Designing a minibinder against immunity protein Imm1

The target was immunity protein Imm1, from Paracoccaceae.

Target sequence: MLETIEEKMSTQVTISESQTPLACSTVEEVMEALSQAAADADAAERPNIVHITSIAEDTLSVVVGANSLSNLAFQYAHGDPPYYSSRGISHADKPFLVAYSLAKHHTEIPQRYVIPVSDALKAVRQFLETNKLPTCVQWSEV

Starting binder: MRRYRLRFGDREIEIEISSGEEPRVTESDDRLVVRLPHGEFITTLTFEKDGEEVTATRPMGFVRAREVRADDQ

In silico complex, binder last:
Amino acid sequence: MLETIEEKMSTQVTISESQTPLACSTVEEVMEALSQAAADADAAERPNIVHITSIAEDTLSVVVGANSLSNLAFQYAHGDPPYYSSRGISHADKPFLVAYSLAKHHTEIPQRYVIPVSDALKAVRQFLETNKLPTCVQWSEV
Amino acid sequence: MRRYRLRFGDREIEIEISSGEEPRVTESDDRLVVRLPHGEFITTLTFEKDGEEVTATRPMGFVRAREVRADDQ
């Protein structure tokens, strides 16, 4: 006899221009939330940071609204090292990718950590499917 | 977790960080600017004299910044 236990997975998405986490139950809900955040960031001409916390409580942070560019950061639930950033193909510092949280708060991201947004979104899907550090992008411990 | 309390006029700002270097604070007539390095990533928080309450984050490490309201005594 099989008893079906429906596990409710709640992925929390925090959009930097909002302080209220959004609970998402599916990959599609997360991707839609990212799409909306990107659209809002584009309208405001300010790339934003979105934090995606999985049920395992690891966090993948993604920059949206930077046209074809992005950055990923990953941290484990315990909050201690190691911390990872995506690594692109550039070796340069500048131009920085400037990503905003709320209001005028921002982070300057060296160009060498910047990746194509298509690669970043692929990694987001992998993170949501596996709950682990994505393997489809290169990482630097930072 | 490290905590820092900063004063700007009658406002008090609490910053909690889990990683990175010591905050670097610059104050001018109308704003308080706090730089929070983590390796080669630099996060800059800006608190204005008449600005709104804010909460801040950064891509890696835990950073929380919030204003302690004076009338919550």

Every structure and outcome here is a computed prediction, and none has been tested by experiment.

1. With lysine in place of Ser19 and glutamate in place of Phe47 in the binder, predicted affinity fell sharply. Ser19 had rested against the target's Tyr83, and Phe47 against its His105. The variant could not be placed reliably, so there were no new contacts to inspect. Trading an aromatic ring for a charge may have been costly.

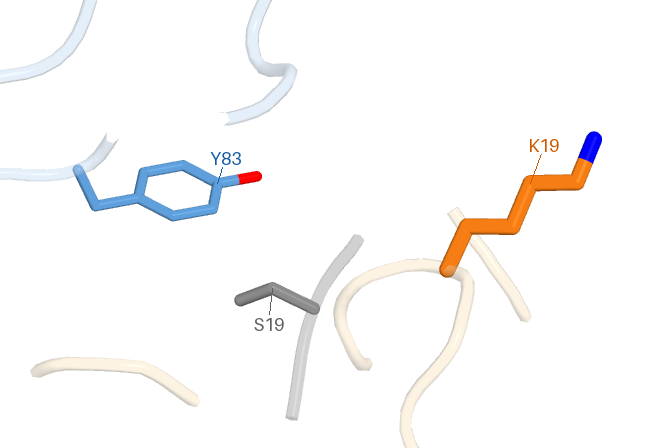
Lysine in place of Ser19 near the target's Tyr83, overlaid on the earlier pose, with the old side chain gray, the new one orange and target residues blue. Each close-up shows one of several predicted models, with close polar atoms joined by dashes; a bond that most other predictions lack is treated as absent in the text.

2. Introducing aspartate in place of Ser18 and lysine in place of Pro59 brought a decline in predicted binding. Asp18 leaned on the target's Tyr83, which serine had only grazed. But whereas Pro59 had sat against the target's Ile49 and Thr107, Lys59 lay against Gln75, and the whole binder shifted. A charged side chain probably suited that partly nonpolar patch poorly.

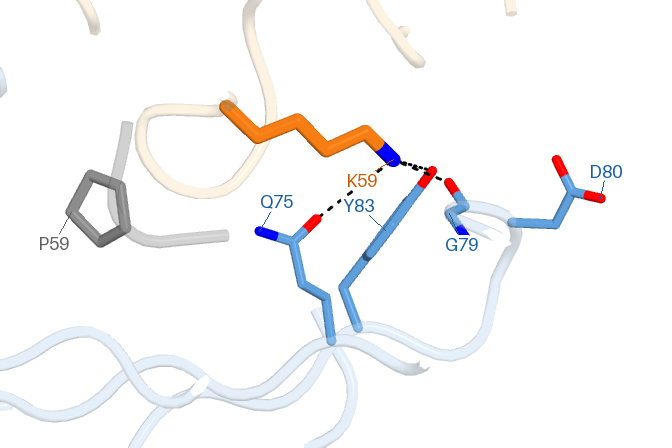
Lysine in place of Pro59, with the old binder overlaid on the new pose and the target's Gln75, Gly79, Asp80 and Tyr83.

3. The variant with alanine in place of Ser19 and tryptophan in place of Phe47 showed essentially unchanged predicted binding. Ala19 all but let go of the target's Tyr83, while the binder's Ser18 gained a hydrogen bond to it. Trp47 lay against the target's His105 as phenylalanine had, suggesting that either ring would serve. The starting design remained the incumbent.

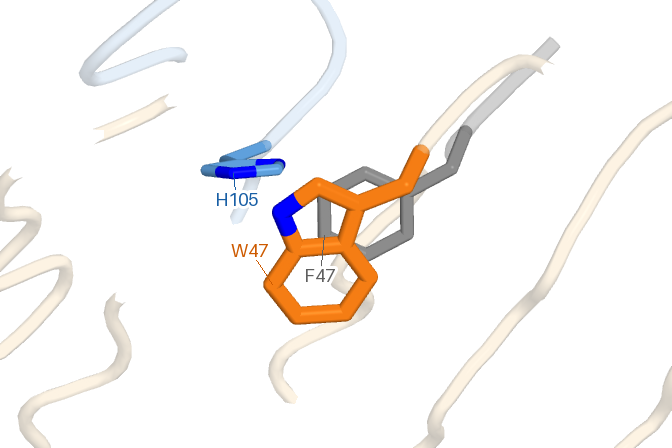
Tryptophan in place of Phe47, beside the target's His105.

4. For proline in place of Met60 and leucine in place of Phe62, the predicted outcome was a large loss of affinity. Methionine had reached the target's Ala73 and Tyr83; proline met Val142 instead. Leu62 found the target's Gln75 and Tyr83, but the binder's Ser19 and His38 lost Tyr83. Proline, short and rigid, may have distorted the loop.

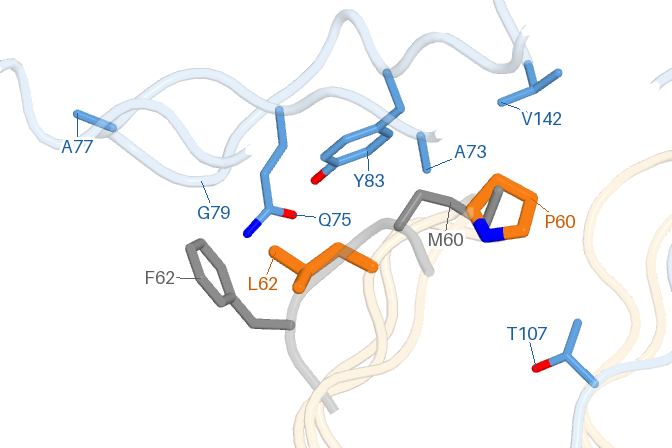
Proline in place of Met60 and leucine in place of Phe62, with target residues including Ala73, Gln75, Tyr83 and Val142.

5. With arginine in place of Phe47 and tryptophan in place of Pro59, affinity was expected to drop steeply. No dependable arrangement of the complex emerged to replace the old contacts with the target's His105, Ile49 and Thr107. As in step 1, a charge had displaced the ring at position 47, though tryptophan's bulk could also have been responsible.

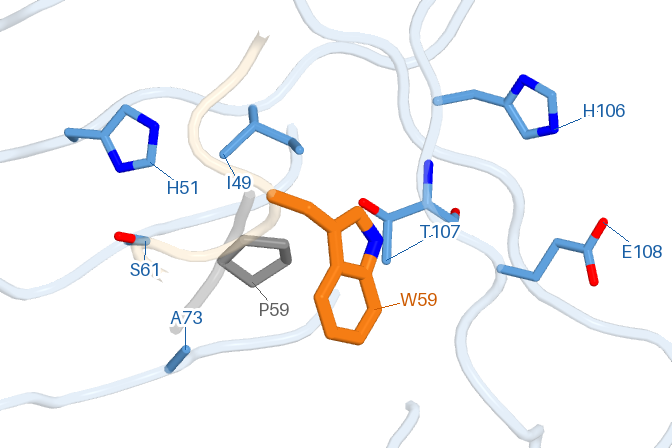
Tryptophan in place of Pro59, overlaid on the earlier pose among target residues including Ile49, His51 and Thr107.

6. Putting glutamine in place of Ile42 and isoleucine in place of Leu45 weakened modelled binding. Gln42 kept the backbone pairing with the target's Glu108, and Ile45 still touched His105. Nearby, however, the binder's Thr46 lost its backbone hydrogen bond to His105, and Phe41 left the target's Thr107. Small changes in side-chain shape may have unsettled this strand.

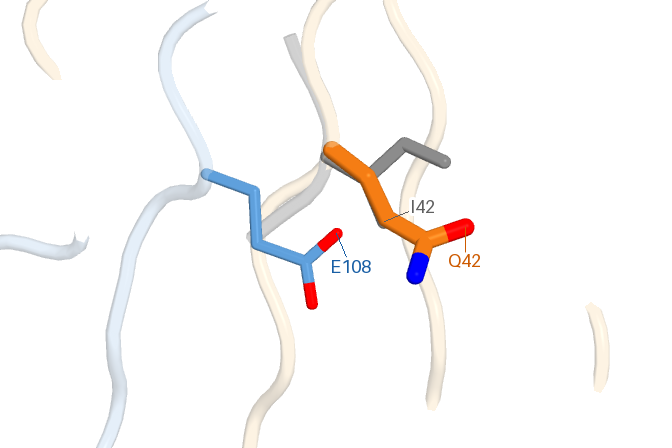
Glutamine in place of Ile42, beside the target's Glu108.

7. The variant carrying serine in place of Glu40 and asparagine in place of Phe62 was predicted to bind about as well as the incumbent. Glutamate had formed a salt bridge with the target's Arg112 and a hydrogen bond with Tyr113; serine only hydrogen-bonded to Arg112. Asn62 picked up the target's Tyr83. Either the salt bridge was dispensable or other gains offset it.

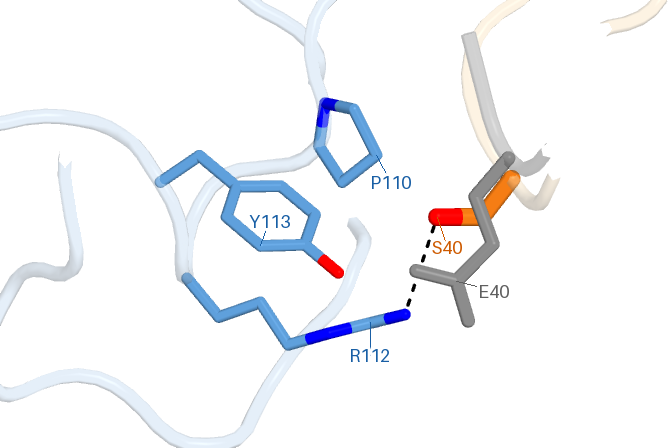
Serine in place of Glu40, with the target's Pro110, Arg112 and Tyr113.

8. For leucine in place of Thr43 and glutamine in place of Thr46, the prediction was a loss of affinity. Thr43 had hydrogen-bonded to the target's Thr107, which leucine, lacking a hydroxyl, scarcely reached. Gln46 preserved the contact with the target's Lys104 and the backbone bond to His105, so position 43 seemed the likelier cause.

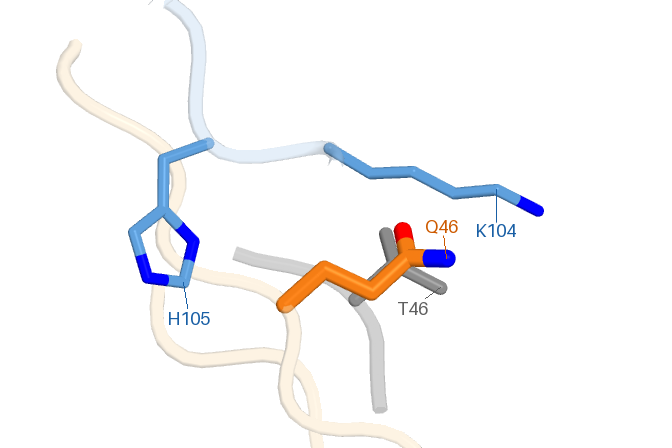
Glutamine in place of Thr46, with the target's Lys104 and His105.

9. Given aspartate in place of both Glu40 and Glu48, affinity was predicted to stay about where it was. Asp40 retained the salt bridge to the target's Arg112 and the hydrogen bond to Tyr113, and Asp48 retained the salt bridge to Lys104. Those long, flexible basic side chains could apparently accommodate a shorter acid. The incumbent stayed.

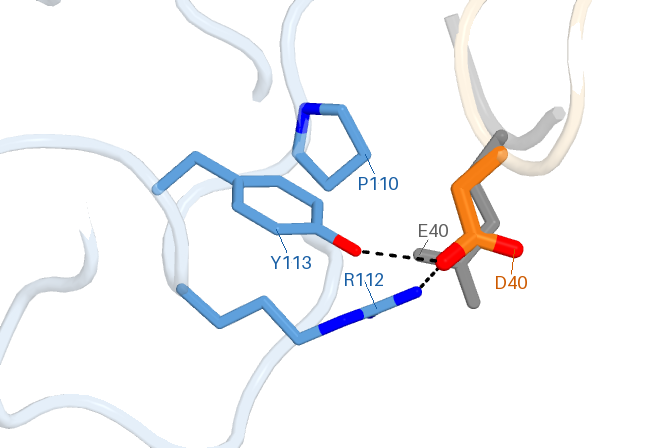
Aspartate in place of Glu40, with the target's Pro110, Arg112 and Tyr113.

10. Introducing arginine in place of Thr43 and serine in place of Leu45 produced a severe decline in predicted binding. The variant's position on the target was too uncertain to read. The substitutions removed both the hydroxyl that had bonded to the target's Thr107 and the nonpolar side chain that had covered His105, and either might have mattered.

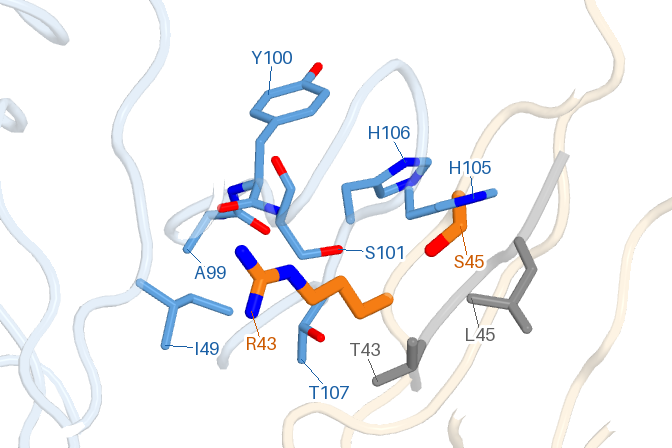
Arginine in place of Thr43 and serine in place of Leu45, overlaid on the earlier pose near the target's His105 and Thr107.

11. The variant with tyrosine in place of Phe41 and lysine in place of Pro59 showed much poorer predicted binding. Tyr41 kept most of phenylalanine's neighbours, including the target's Ile109 and Tyr113, and added hydrogen bonds to Asn71 and Ser85, but lost Val142. Lys59 left the target's Ile49 and Thr107 for His105. The binder shifted, as in step 2, casting suspicion on the shared lysine.

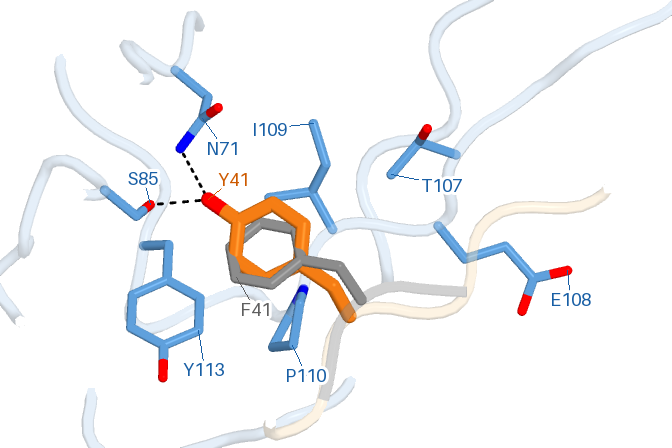
Tyrosine in place of Phe41, among target residues including Asn71, Ser85, Ile109 and Tyr113.

12. For valine in place of Thr46 and phenylalanine in place of Pro59, the predicted outcome was a gain of affinity. Val46 reproduced threonine's contacts with the target's Lys104 and His105. Phe59 gave up proline's backbone bond to the target's Ser61, but held Ile49 and Thr107 and extended to Ser101, His105 and His106. The flat ring probably filled that site better, although it was not tested alone. This design became the incumbent, and both substitutions were carried forward.

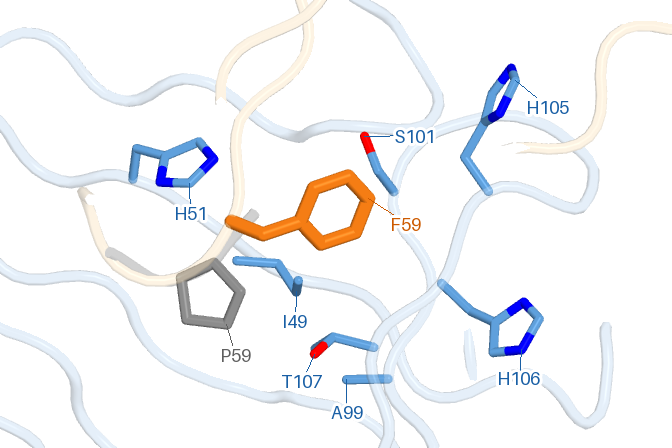
Phenylalanine in place of Pro59, among target residues including Ile49, Ser101, His105, His106 and Thr107.

13. With alanine in place of Leu45 and histidine in place of Glu48, computed affinity fell far below that of the new incumbent. Alanine was too short to do more than brush the target's His105. His48 still lay beside the target's Lys104, but without the salt bridge. Nonpolar contact and charge pairing went together, so their costs could not be separated.

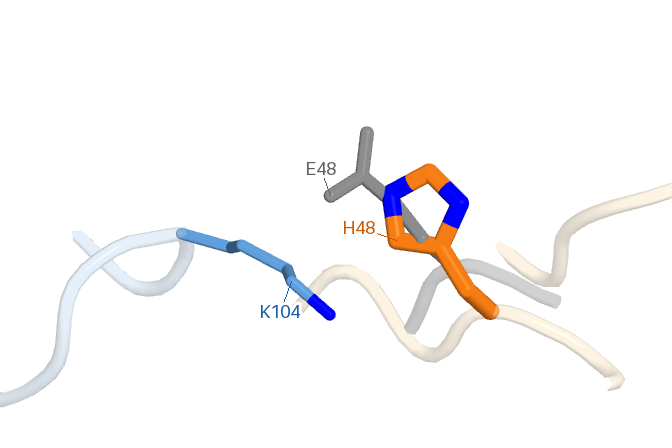
Histidine in place of Glu48, beside the target's Lys104.

14. Putting glutamate in place of Thr44 and tyrosine in place of Glu53 lowered predicted binding. Glu44 maintained the backbone pairing with the target's His106. Tyr53, however, lost the backbone hydrogen bond to the target's Gln19. The binder's Thr55 also released Gln19, and its Glu52 left the target's Leu102, suggesting that this whole loop had loosened.

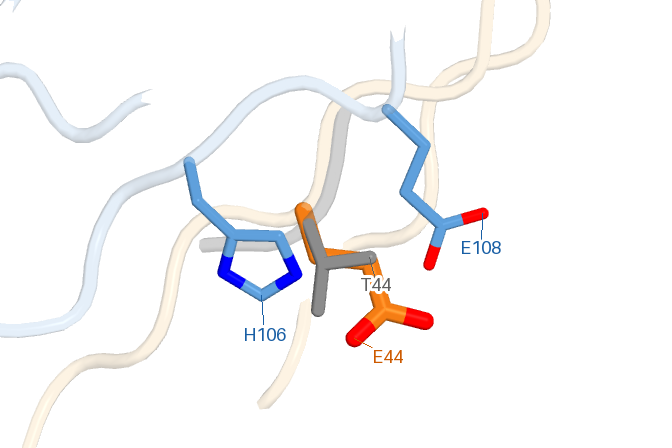
Glutamate in place of Thr44, with the target's His106 and Glu108.

15. The variant with leucine in place of both Ile42 and Thr57 showed better predicted binding. Leu42 lost a backbone bond to the target's Thr107, but kept the pairing with Glu108 and now rested against that residue too. Leu57 exchanged threonine's hydrogen bond to the target's Ser101 for contact with His105. Closer nonpolar fit plausibly outweighed the lost bonds. Both leucines were carried forward in a new incumbent.

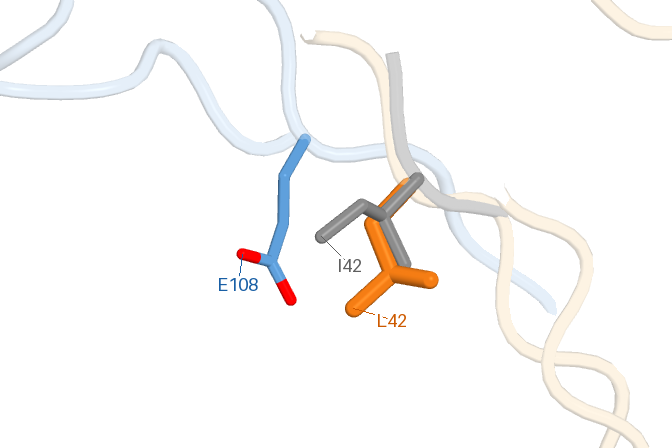
Leucine in place of Ile42, beside the target's Glu108.

16. For tyrosine in place of Met1 and serine in place of Phe59, the forecast was a loss of affinity. Methionine had hardly met the target, whereas Tyr1 lay against its Tyr83 and hydrogen-bonded to Gln75 and the Gly79 backbone. Ser59, though, offered only a hydrogen bond to the target's Thr107. The new polar contacts apparently could not replace the ring's broad fit.

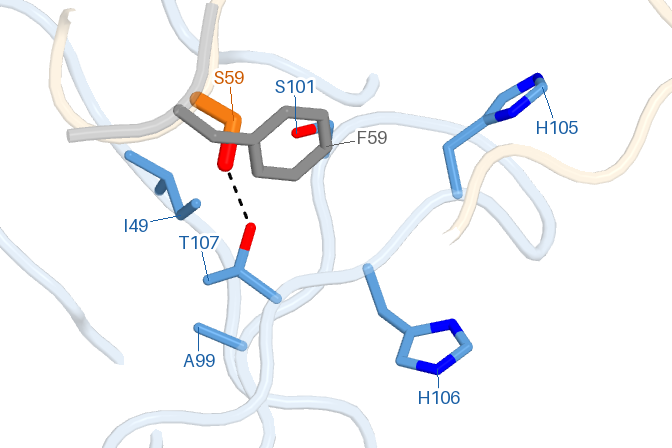
Serine in place of Phe59, among target residues including Ile49, Ser101, His105 and Thr107.

17. With phenylalanine in place of Leu45 and alanine in place of Phe59, affinity was expected to decrease greatly. Phe45 met the target's His105, as leucine had. Ala59 left the ring's site nearly empty, making only glancing contact with the target's Thr107. Together with step 16, this pointed to a need for a sizeable side chain at position 59.

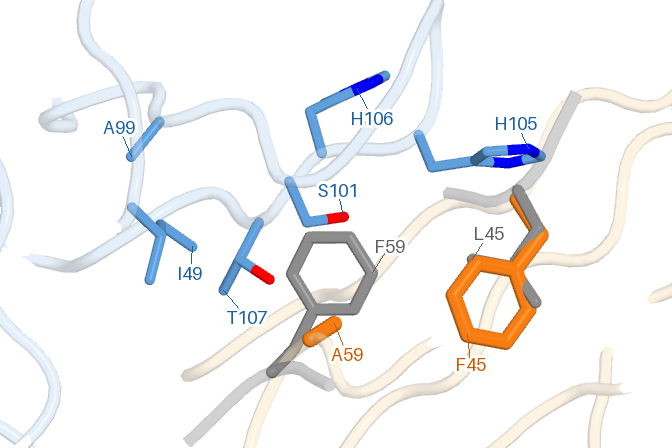
Alanine in place of Phe59 and phenylalanine in place of Leu45, with target residues including Ile49, His105 and Thr107.

18. Introducing aspartate in place of His38 and threonine in place of Leu57 brought a steep decline in modelled binding. His38 had touched the target's last residue, Val142, and hydrogen-bonded to its backbone. Asp38 made no lasting contact, perhaps repelled by the terminal carboxylate. Thr57 gave up the target's His105, and the binder's Phe59 slipped from Ile49. Either substitution could have contributed.

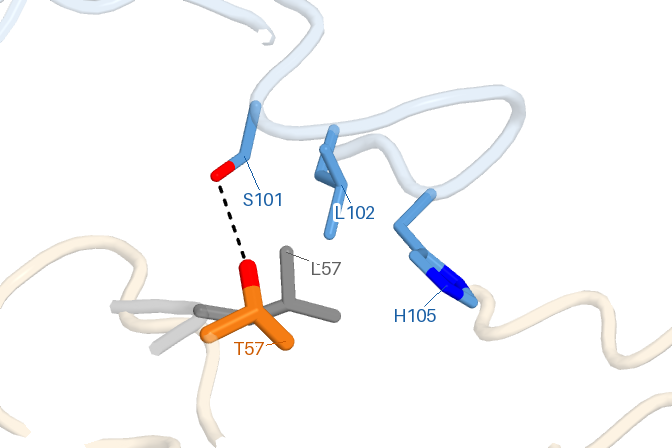
Threonine in place of Leu57, with the target's Ser101, Leu102 and His105.

The best design overall came from step 15 and carried Leu42, Val46, Leu57 and Phe59. It was predicted to bind far better than the starting design, with a confidently modelled interface.

Final binder: MRRYRLRFGDREIEIEISSGEEPRVTESDDRLVVRLPHGEFLTTLVFEKDGEEVTALRFMGFVRAREVRADDQ

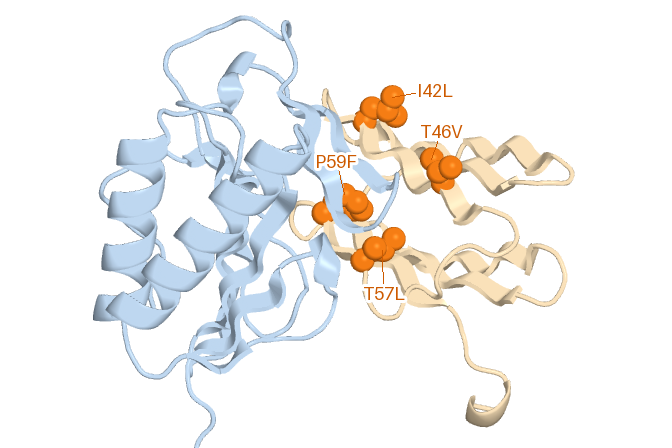
The final complex, with the target pale blue, the binder pale orange and side chains that differ from the start as orange spheres.

What the predictions favored was a binder strand paired, backbone to backbone, with the target's His106 and Glu108, and supported by well-fitted nonpolar side chains. Around the target's His105, they favored leucine at binder positions 45 and 57 and an aromatic ring at 47. Phenylalanine suited position 59, between the target's Ile49, His105 and Thr107, and position 41, against Ile109, Tyr113 and Val142. Leu42 and Val46 completed the strand's fit against the target's Glu108 and Lys104.

The favored polar contacts joined the binder's Thr43 to the target's Thr107, its His38 to Val142, and its loop from 52 to 55 to Gln19. Either acid served at binder positions 40 and 48, opposite the target's Arg112 and Lys104, and serine was tolerated at 40.

The predictions argued against a charge at binder position 47, lysine or a small residue at 59, proline at 60, and replacing Thr43 or Leu45. Because substitutions always came in pairs, these preferences remained inferences, best supported where several steps agreed.